# Minibinder variants against a Nitrososphaerota CoA pyrophosphatase

The target is CoA pyrophosphatase from Nitrososphaerota: MEVDFIRDSLACPLDPVLDEPGWRPAAVLLLICGRIPHVIMTEKPQHMRVHAGEISFPGGKPESVDADLCETALREAREEIGYGADRRSVVGQLGAVHTMNSRFTILPFVAVQERIPSMRANAEVDAILCIPLEPLLKTLAADTRRGKGMFTLQYMNKTIWGASARILEQVSSRLAGHRAGMR

The starting binder is: VEFSEEQQAAIEEIKRLAREGEDLTESELGLKVFQVLANDAEVTEEQLEELIRILKEEAEEAEDPGEKRRFEVAAENTEWYLMGVKLFNQ

Computed backbone of the complex, before any changes:
């Protein structure tokens, strides 16, 4: 699966706003990079009160300097993993996902590039995970422990679940739908 | 299995990262291995299989537990990269 196919599958006009009373807005960046496509994820520090050791995407809450949630995703990626991308590298967004315990609505934005960039974790990130995308998506399974519409993925000895897994399921669905349309 | 001069340089860089990477976390080592494989070298499935064998042999022969673990990490990341290459080639 080539990077251009992924870009075309995930490209869409941006609608980078959320307004849902009772929910906290957040944005994440799905960085897909490499000729053999990889997805960049982060592992949170084990000592954090909430989300300790959780595998997710770079991202966070909007700040007053952010023009919209796309700028939130880019700023957080720059701060957390040192990825400084132009907004033009953002090709689309996925459907928002809701977190059960923290009550966030997370809007995912997709950036695609051919090279794996230089990156450096800040203090809020224990590890930057550079994961081959197709092998990861092949591990997608229903999360019977957590219920309908919930998923897991496996990377080495790590499990991806919750919001991050639901976001990756959308990627899998978009890629499968685009491939079928080209046949 | 044969490697070009450029491919051999990439292999030696991965070995150097494992030997000298005392200051690297496992994730930092993995990221650097991916950067070498993805950005600097274009290797075949057969060449990646040979690289995995080489890295596992280095891990088995290493006396230092840290070095041993770093070679294991490099091999694991190369295995995941190979899975990606196999699917890409389909």
């Amino acid at each position: 699966m080539e990077v251009d196919f992924i870009r075309d599958s995930l490209a869409c006009p941006l609608d980078p706003v959320l307004d849902e009373p009772g929910w906290r807005p957040a944005a994440v960046l799905l960085l897909i990079c490499g000729r053999i496509p990889h997805v960049i994820m982060t592992e949170k520090p084990q000592h954090m009160r909430v989300h300790a050791g959780e595998i997710s995407f770079p991202g966070g809450k909007p700040e007053s300097v952010d023009a919209d949630l796309c700028e939130t995703a880019l700023r957080e990626a720059r701060e957390e993993i040192g990825y400084g991308a132009d907004r033009r590298s953002v090709v689309g967004q996925l459907g928002a996902v809701h977190t059960m315990n923290s009550r966030f609505t997370i809007l995912p934005f997709v950036a695609v590039q051919e090279r794996i960039p230089s990156m450096r974790a800040n203090a809020e990130v224990d590890a930057i995970l550079c994961i081959p995308l197709e092998p990861l998506l092949k591990t997608l399974a229903a999360d019977t422990r957590r219920g309908k519409g919930m998923f897991t993925l496996q990377y080495m000895n790590k499990t991806i679940w919750g919001a991050s897994a639901r976001i990756l399921e959308q990627v899998s669905s978009r890629l499968a739908g685009h491939r079928a349309g080209m046949r | 299995v044969e490697f070009s001069e450029e491919q051999q340089a990439a292999i030696e860089e991965i070995k150097r990262l494992a030997r000298e990477g005392e200051d690297l976390t496992e994730s930092e080592l993995g990221l650097k291995v991916f950067q070498v494989l993805a950005n600097d070298a274009e290797v075949t499935e057969e060449q990646l299989e040979e690289l995995i064998r080489i890295l596992k042999e280095e891990a088995e022969e290493a006396e230092d537990p840290g070095e041993k673990r770093r070679f294991e990490v490099a091999a694991e990341n190369t295995e995941w990269y190979l899975m990606g290459v196999k699917l890409f080639n389909q």

Every binding outcome here rests on predicted structures, so both structures and outcomes are computed rather than measured.

## Binder helix 4 and the target surface around P132 and P135

Trial 1 makes E76V/G84W in helix 4 of the starting design, the first incumbent. Binder E76 grazes target M156, and G84 lies just within reach of target I36, P132 and P135. After these replacements, the binder shows a large loss in predicted affinity. V76 has no stable contact, while W84 rests on both prolines and binder helix 2 loses contacts with target A127, P132 and P117. The bulky indole may shift the whole binder.

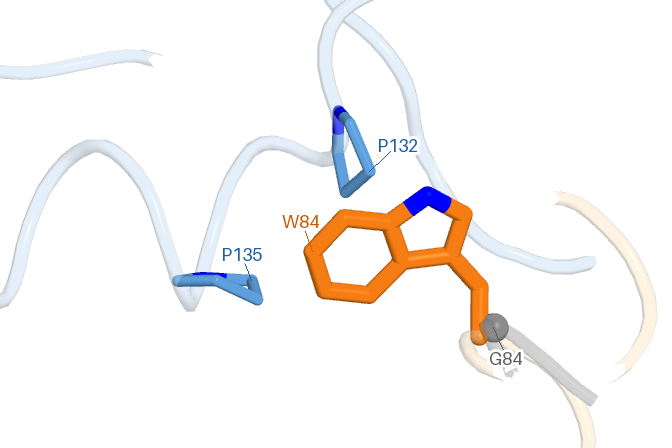
G84W beside target P132 and P135, with the old binder laid onto the new pose, the old side chain gray, the new one orange and target residues blue. Dashes in these pictures mark polar contacts in a single prediction; the description keeps to bonds found in a majority of the models.

Trial 2, M83W/G84W, pairs the same glycine replacement with one at binder M83, which lies against target P135. The calculations indicate that the pair strongly disfavors complex formation. The variant cannot be placed reliably on the target, so its contacts are unknown. Two adjacent tryptophans may be more than this surface can accommodate.

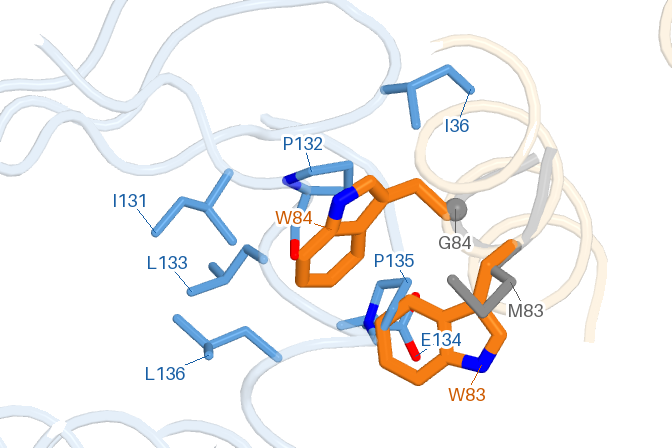
M83W/G84W near target I36, P132 and P135, with the variant laid onto the earlier design's pose.

Trial 3, W80L/F88D, replaces two aromatic residues of helix 4. Binder W80 spans target P132, P135, Y155 and M156, and F88 covers target M1, E2 and I36. The variant shows poorer predicted binding than the incumbent. L80 no longer reaches P135, while D88 keeps I36, loses E2 and hydrogen-bonds to the M1 backbone. That bond probably does not repay the loss of nonpolar surface.

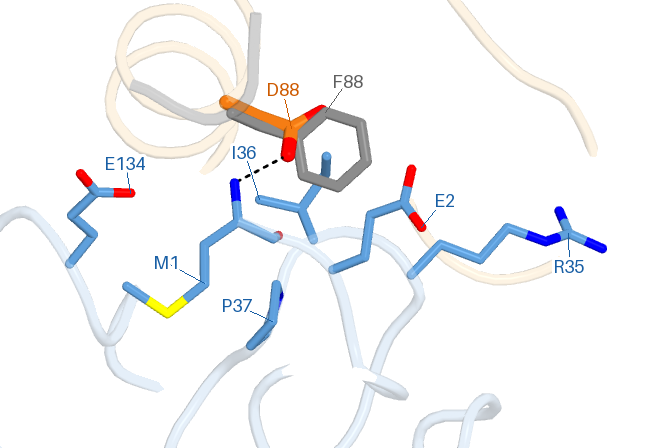
F88D with target M1, E2 and I36.

Trial 4, W80F/F88L, takes the same two residues, with the same target partners, to smaller hydrophobic side chains. The binder is predicted to lose much affinity relative to the incumbent. F80 also misses target P135, whereas L88 retains all its neighbors. Binder Q35 loses its hydrogen bond to the target P117 backbone. The contacts do not clearly explain why this conservative pair fares so poorly.

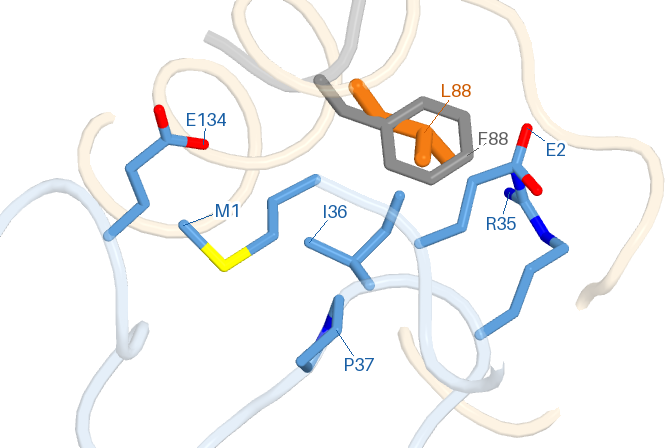
F88L with target M1, E2 and I36.

Trial 5 introduces N77F/G84Y. Binder N77 only brushes target Y155 and M156, as G84 does I36 and the two prolines. In the calculations, these replacements weigh heavily against complex formation. F77 meets target M156, and Y84 contacts target I36, H38 and both prolines while hydrogen-bonding to the P37 backbone. However, binder F34 leaves H38 and P132, and W80 leaves P135, suggesting that the new rings displace existing packing.

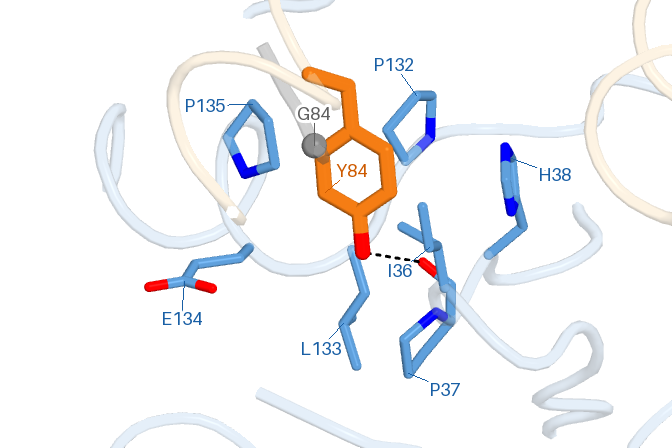
G84Y among target I36, P37, H38, P132 and P135.

## The binder loop near target R35 and the end of helix 4

Trial 6, E42Y/W80A, alters binder loop residue E42, which forms a salt bridge with target R35, along with the tryptophan spanning target P132, P135, Y155 and M156. The variant shows much poorer modelled binding. Y42 still touches R35 but cannot pair with its charge, and A80 reaches only Y155. Removing the indole probably leaves a gap, although the lost salt bridge may also contribute.

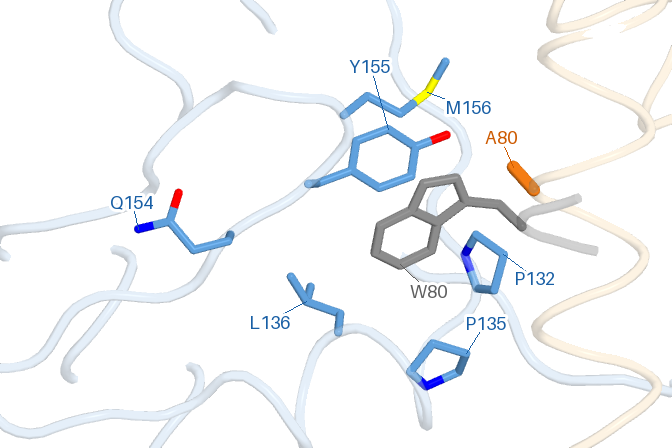
W80A with target P132, P135, Y155 and M156.

Trial 7, E42A/L87Y, changes the same salt-bridging glutamate together with binder L87, which sits against E134, P135 and K138 of a target helix. The binder gains predicted affinity, and this variant becomes the incumbent. A42 makes no lasting contact, but neighboring A41 now touches target R35 and bonds to it through its own backbone. Y87 keeps the leucine's partners, and its ring may cover them more fully.

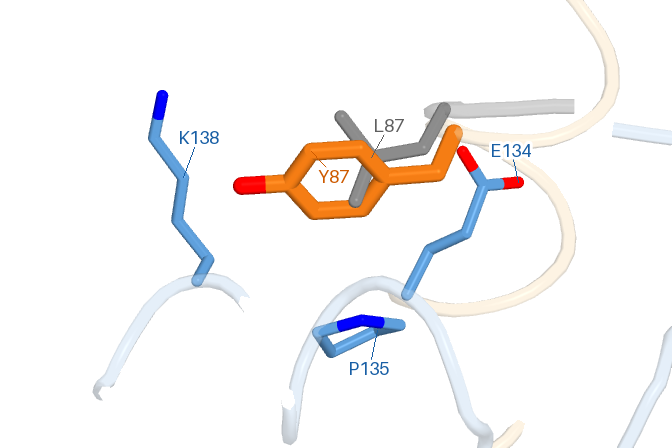
L87Y with target E134, P135 and K138.

Trial 8 applies A41L/N89E to this new incumbent. Binder A41 holds target R35, while N89, at the end of helix 4, has no consistent partner. The calculations indicate that the pair disfavors complex formation. Neither new residue engages the target, and a hydrogen bond that the incumbent makes from binder S27 to the target I128 backbone disappears. Leucine may be too large for the loop's close approach to R35.

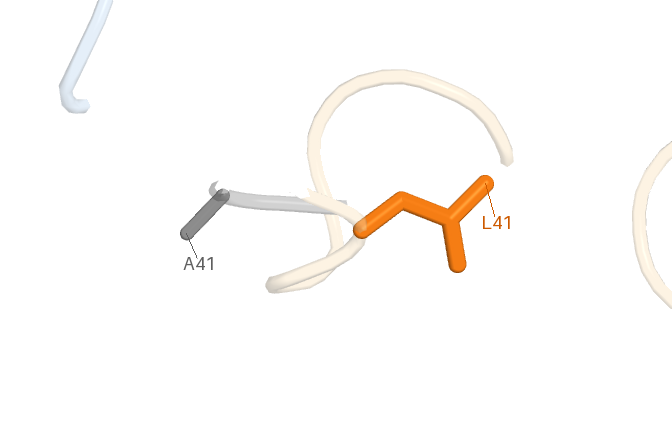
A41L, with the old binder laid onto the new pose and no target residue near enough to draw.

Trial 9 makes S27K/Y87F. Binder S27, in helix 2, touches target A127 and bonds to the I128 backbone, and Y87 lies on target E134, P135 and K138. Predicted binding is far poorer. K27 forms salt bridges with target E43 and D126 but lacks the backbone bond, F87 keeps the tyrosine's neighbors, and binder A41 releases target R35. Exposed charge pairs often yield little once shedding water is paid for, which may apply here.

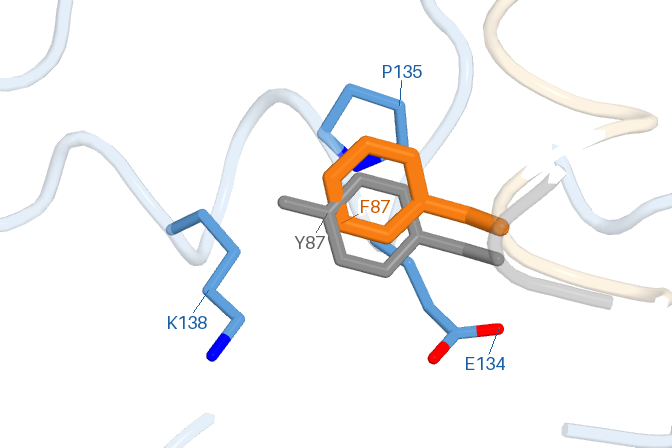
Y87F with target E134, P135 and K138.

Trial 10, G84A/Y87A, adds a methyl group where the binder skims target I36, P132 and P135, and removes the ring lying on target E134, P135 and K138. A large loss in computed affinity follows. A84 presses on P132, A87 retains only P135, and binder W80 and Y81 lose target P135 and I36, respectively. Crowding at position 84 and reduced coverage at 87 are both plausible causes.

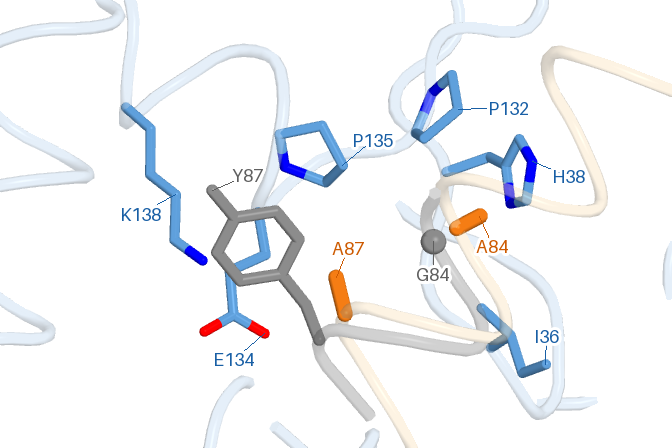
G84A/Y87A with target I36, P132, E134, P135 and K138.

Trial 11, A42E, restores glutamate at a binder loop position where alanine has no regular target contact. The calculations indicate that it is roughly neutral toward complex formation, and the incumbent keeps A42. E42 does not re-form its salt bridge with target R35. Because this variant differs from the start only by L87Y, the tyrosine probably accounts for the gain in trial 7.

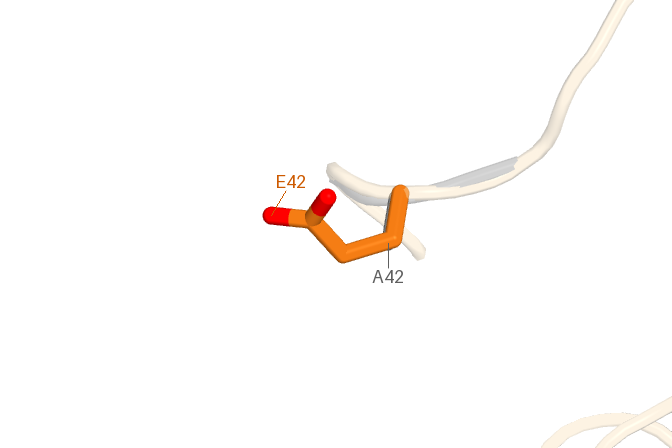
A42E, with no target residue near enough to draw.

## The face of binder helix 4 opposite target I36

Trial 12 makes G84S alone, replacing the glycine that lightly meets target I36, P132 and P135. The variant shows much poorer predicted binding. S84 bears on P132, while binder A41 loses target R35 and E76 loses target M156, although helix 2 gains some contacts. This single replacement suggests that even a small side chain keeps helix 4 from seating closely.

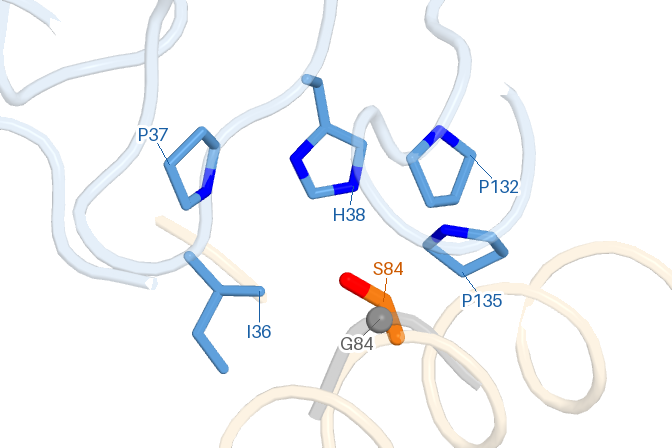
G84S among target I36, H38, P132 and P135.

Trial 13 introduces E76D/V85R. In the incumbent, binder E76 rests against target M156 and V85 against target I36. After these replacements, predicted affinity falls sharply. The shorter D76 scarcely reaches M156, while R85 still contacts I36. The contacts change too little to explain the size of the loss, though placing a charge beside a hydrophobic isoleucine may be costly.

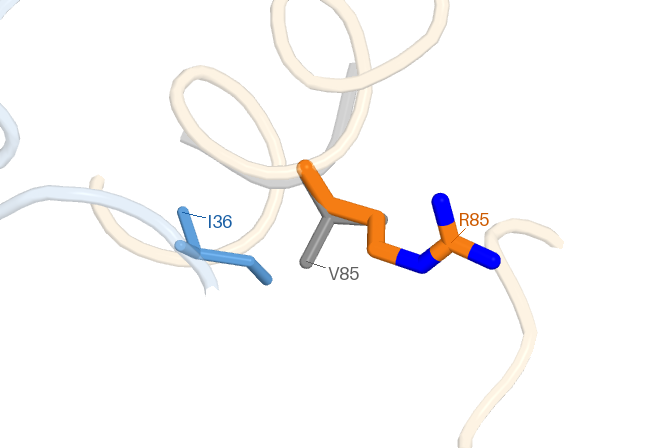
V85R beside target I36.

## Binder helices 2 and 4 around target G34 to H38

Trial 14 makes A38D/Y87L. Binder A38, in helix 2, touches target I116, and Y87 covers target E134, P135 and K138. The calculations indicate that the pair favors complex formation, so it is carried into the incumbent alongside E42A. D38 keeps I116, adds target G34 and R35, and hydrogen-bonds to the backbone of target R35 and I36. L87 has the same partners as the tyrosine. A short carboxylate is well suited to accepting bonds from a loop's backbone amides. Since position 87 merely returns to its starting residue, aspartate is the likelier source of the gain, but it is not tested alone.

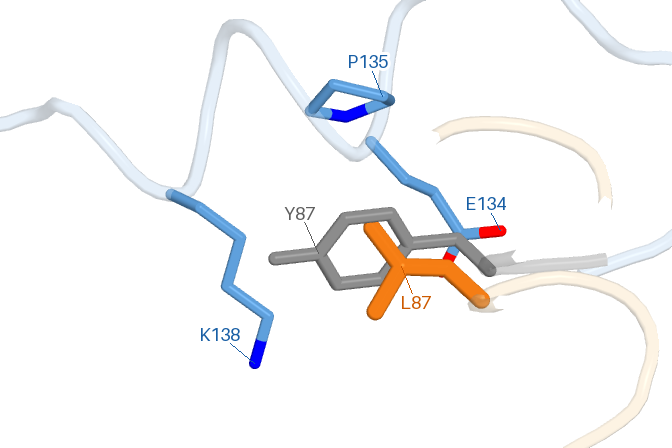
Y87L with target E134, P135 and K138.

Trial 15 applies E76V/G84W to this incumbent, in which binder E76 contacts target M156 and G84 grazes target I36 and P135. The variant shows far poorer modelled binding, as in trial 1. V76 lets go of M156, and W84 lodges against target I36, H38 and P132. Binder W80 loses both prolines and F34 loses P132, so the added indole appears to compete with the rings already present.

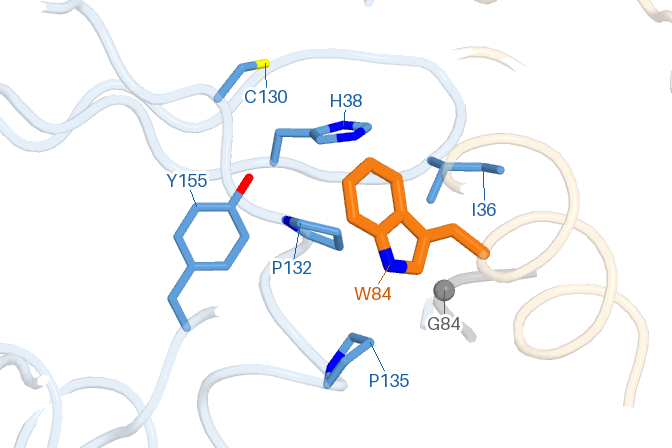
G84W among target I36, H38, C130, P132 and P135.

Trial 16, F34V, shrinks a binder helix 2 residue that lies across H38, C130 and P132 in the target's strands. With this replacement, the binder gains predicted affinity, and the variant becomes the incumbent. V34 touches only H38. Elsewhere, binder A41 gains contact with target R35 and F88 with target P37, while a salt bridge from binder D40 to target R115 is lost. The local contacts do not explain the gain, but a smaller side chain may let the surrounding interface settle.

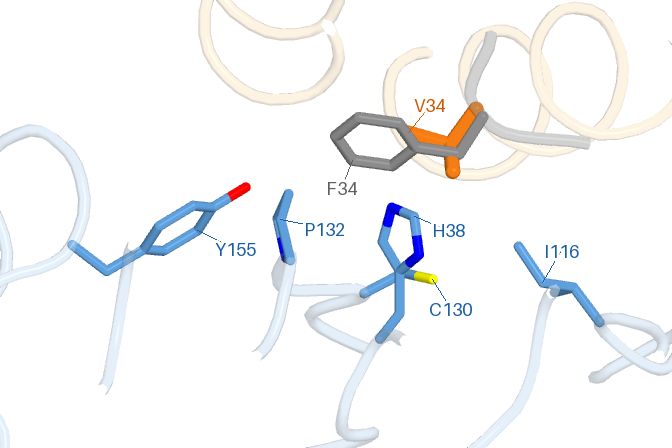
F34V with target H38, I116, C130 and P132.

Trial 17 makes D38L/G84Q. Binder D38 touches target G34, R35 and I116 and bonds to the R35 and I36 backbone, while G84 skims target I36 and both prolines. The pair is calculated to strongly disfavor complex formation. L38 contacts target I36, H38 and I116 but makes none of the aspartate's hydrogen bonds. Q84 presses on the glycine's neighbors and bonds to the backbone of target L133 and E134. The lost loop bonds, the added bulk at position 84, or both may be responsible.

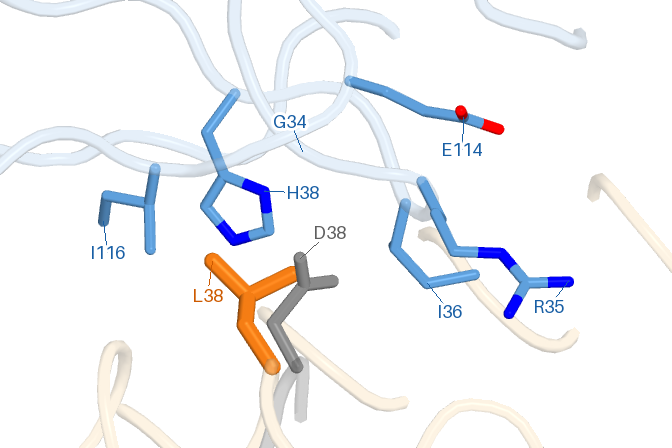
D38L with target G34, R35, I36, H38 and I116.

## The interface as a whole

The best design of the series is the trial 16 variant, which carries F34V/A38D/E42A. It is predicted to bind far better than the start, and its interface is modelled with confidence.

Its sequence is: VEFSEEQQAAIEEIKRLAREGEDLTESELGLKVVQVLDNDAAVTEEQLEELIRILKEEAEEAEDPGEKRRFEVAAENTEWYLMGVKLFNQ

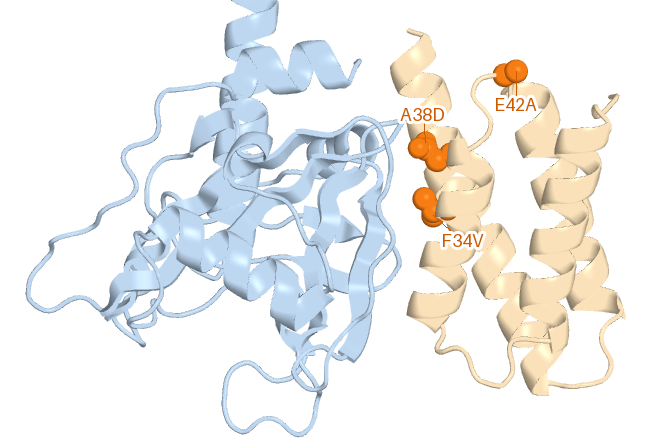
The whole final complex, with the target pale blue, the binder pale orange and the side chains of F34V/A38D/E42A as orange spheres.

The predictions favor a largely hydrophobic face on binder helix 4, built around glycine at position 84. Every variant with a side chain there, whether alanine, serine, glutamine, tyrosine or tryptophan, fares far worse, although only serine is tested alone. Around the glycine, binder W80 spans target P132, P135, Y155 and M156, while Y81, V85 and F88 surround target I36 and M83 meets target P135. At binder position 87, leucine and tyrosine both suit target E134, P135 and K138, with tyrosine apparently preferred in the starting background.

On binder helix 2, the predictions favor valine over phenylalanine at position 34, facing target H38, and probably aspartate at 38, where it can bond to the backbone of target R35 and I36. Binder S27, L31 and Q35 complete this side of the interface. In the binder loop, a small residue at 41 appears to suit target R35, while position 42 accepts either alanine or glutamate.

The clearest thing to avoid is bulk at binder position 84. Paired replacements also argue, less directly, against smaller residues at 80 and 88, alanine or phenylalanine at 87, arginine at 85, lysine at 27 and shorter side chains at 76. On this target, added contacts are a poor guide to predicted affinity when they come at the expense of existing ones.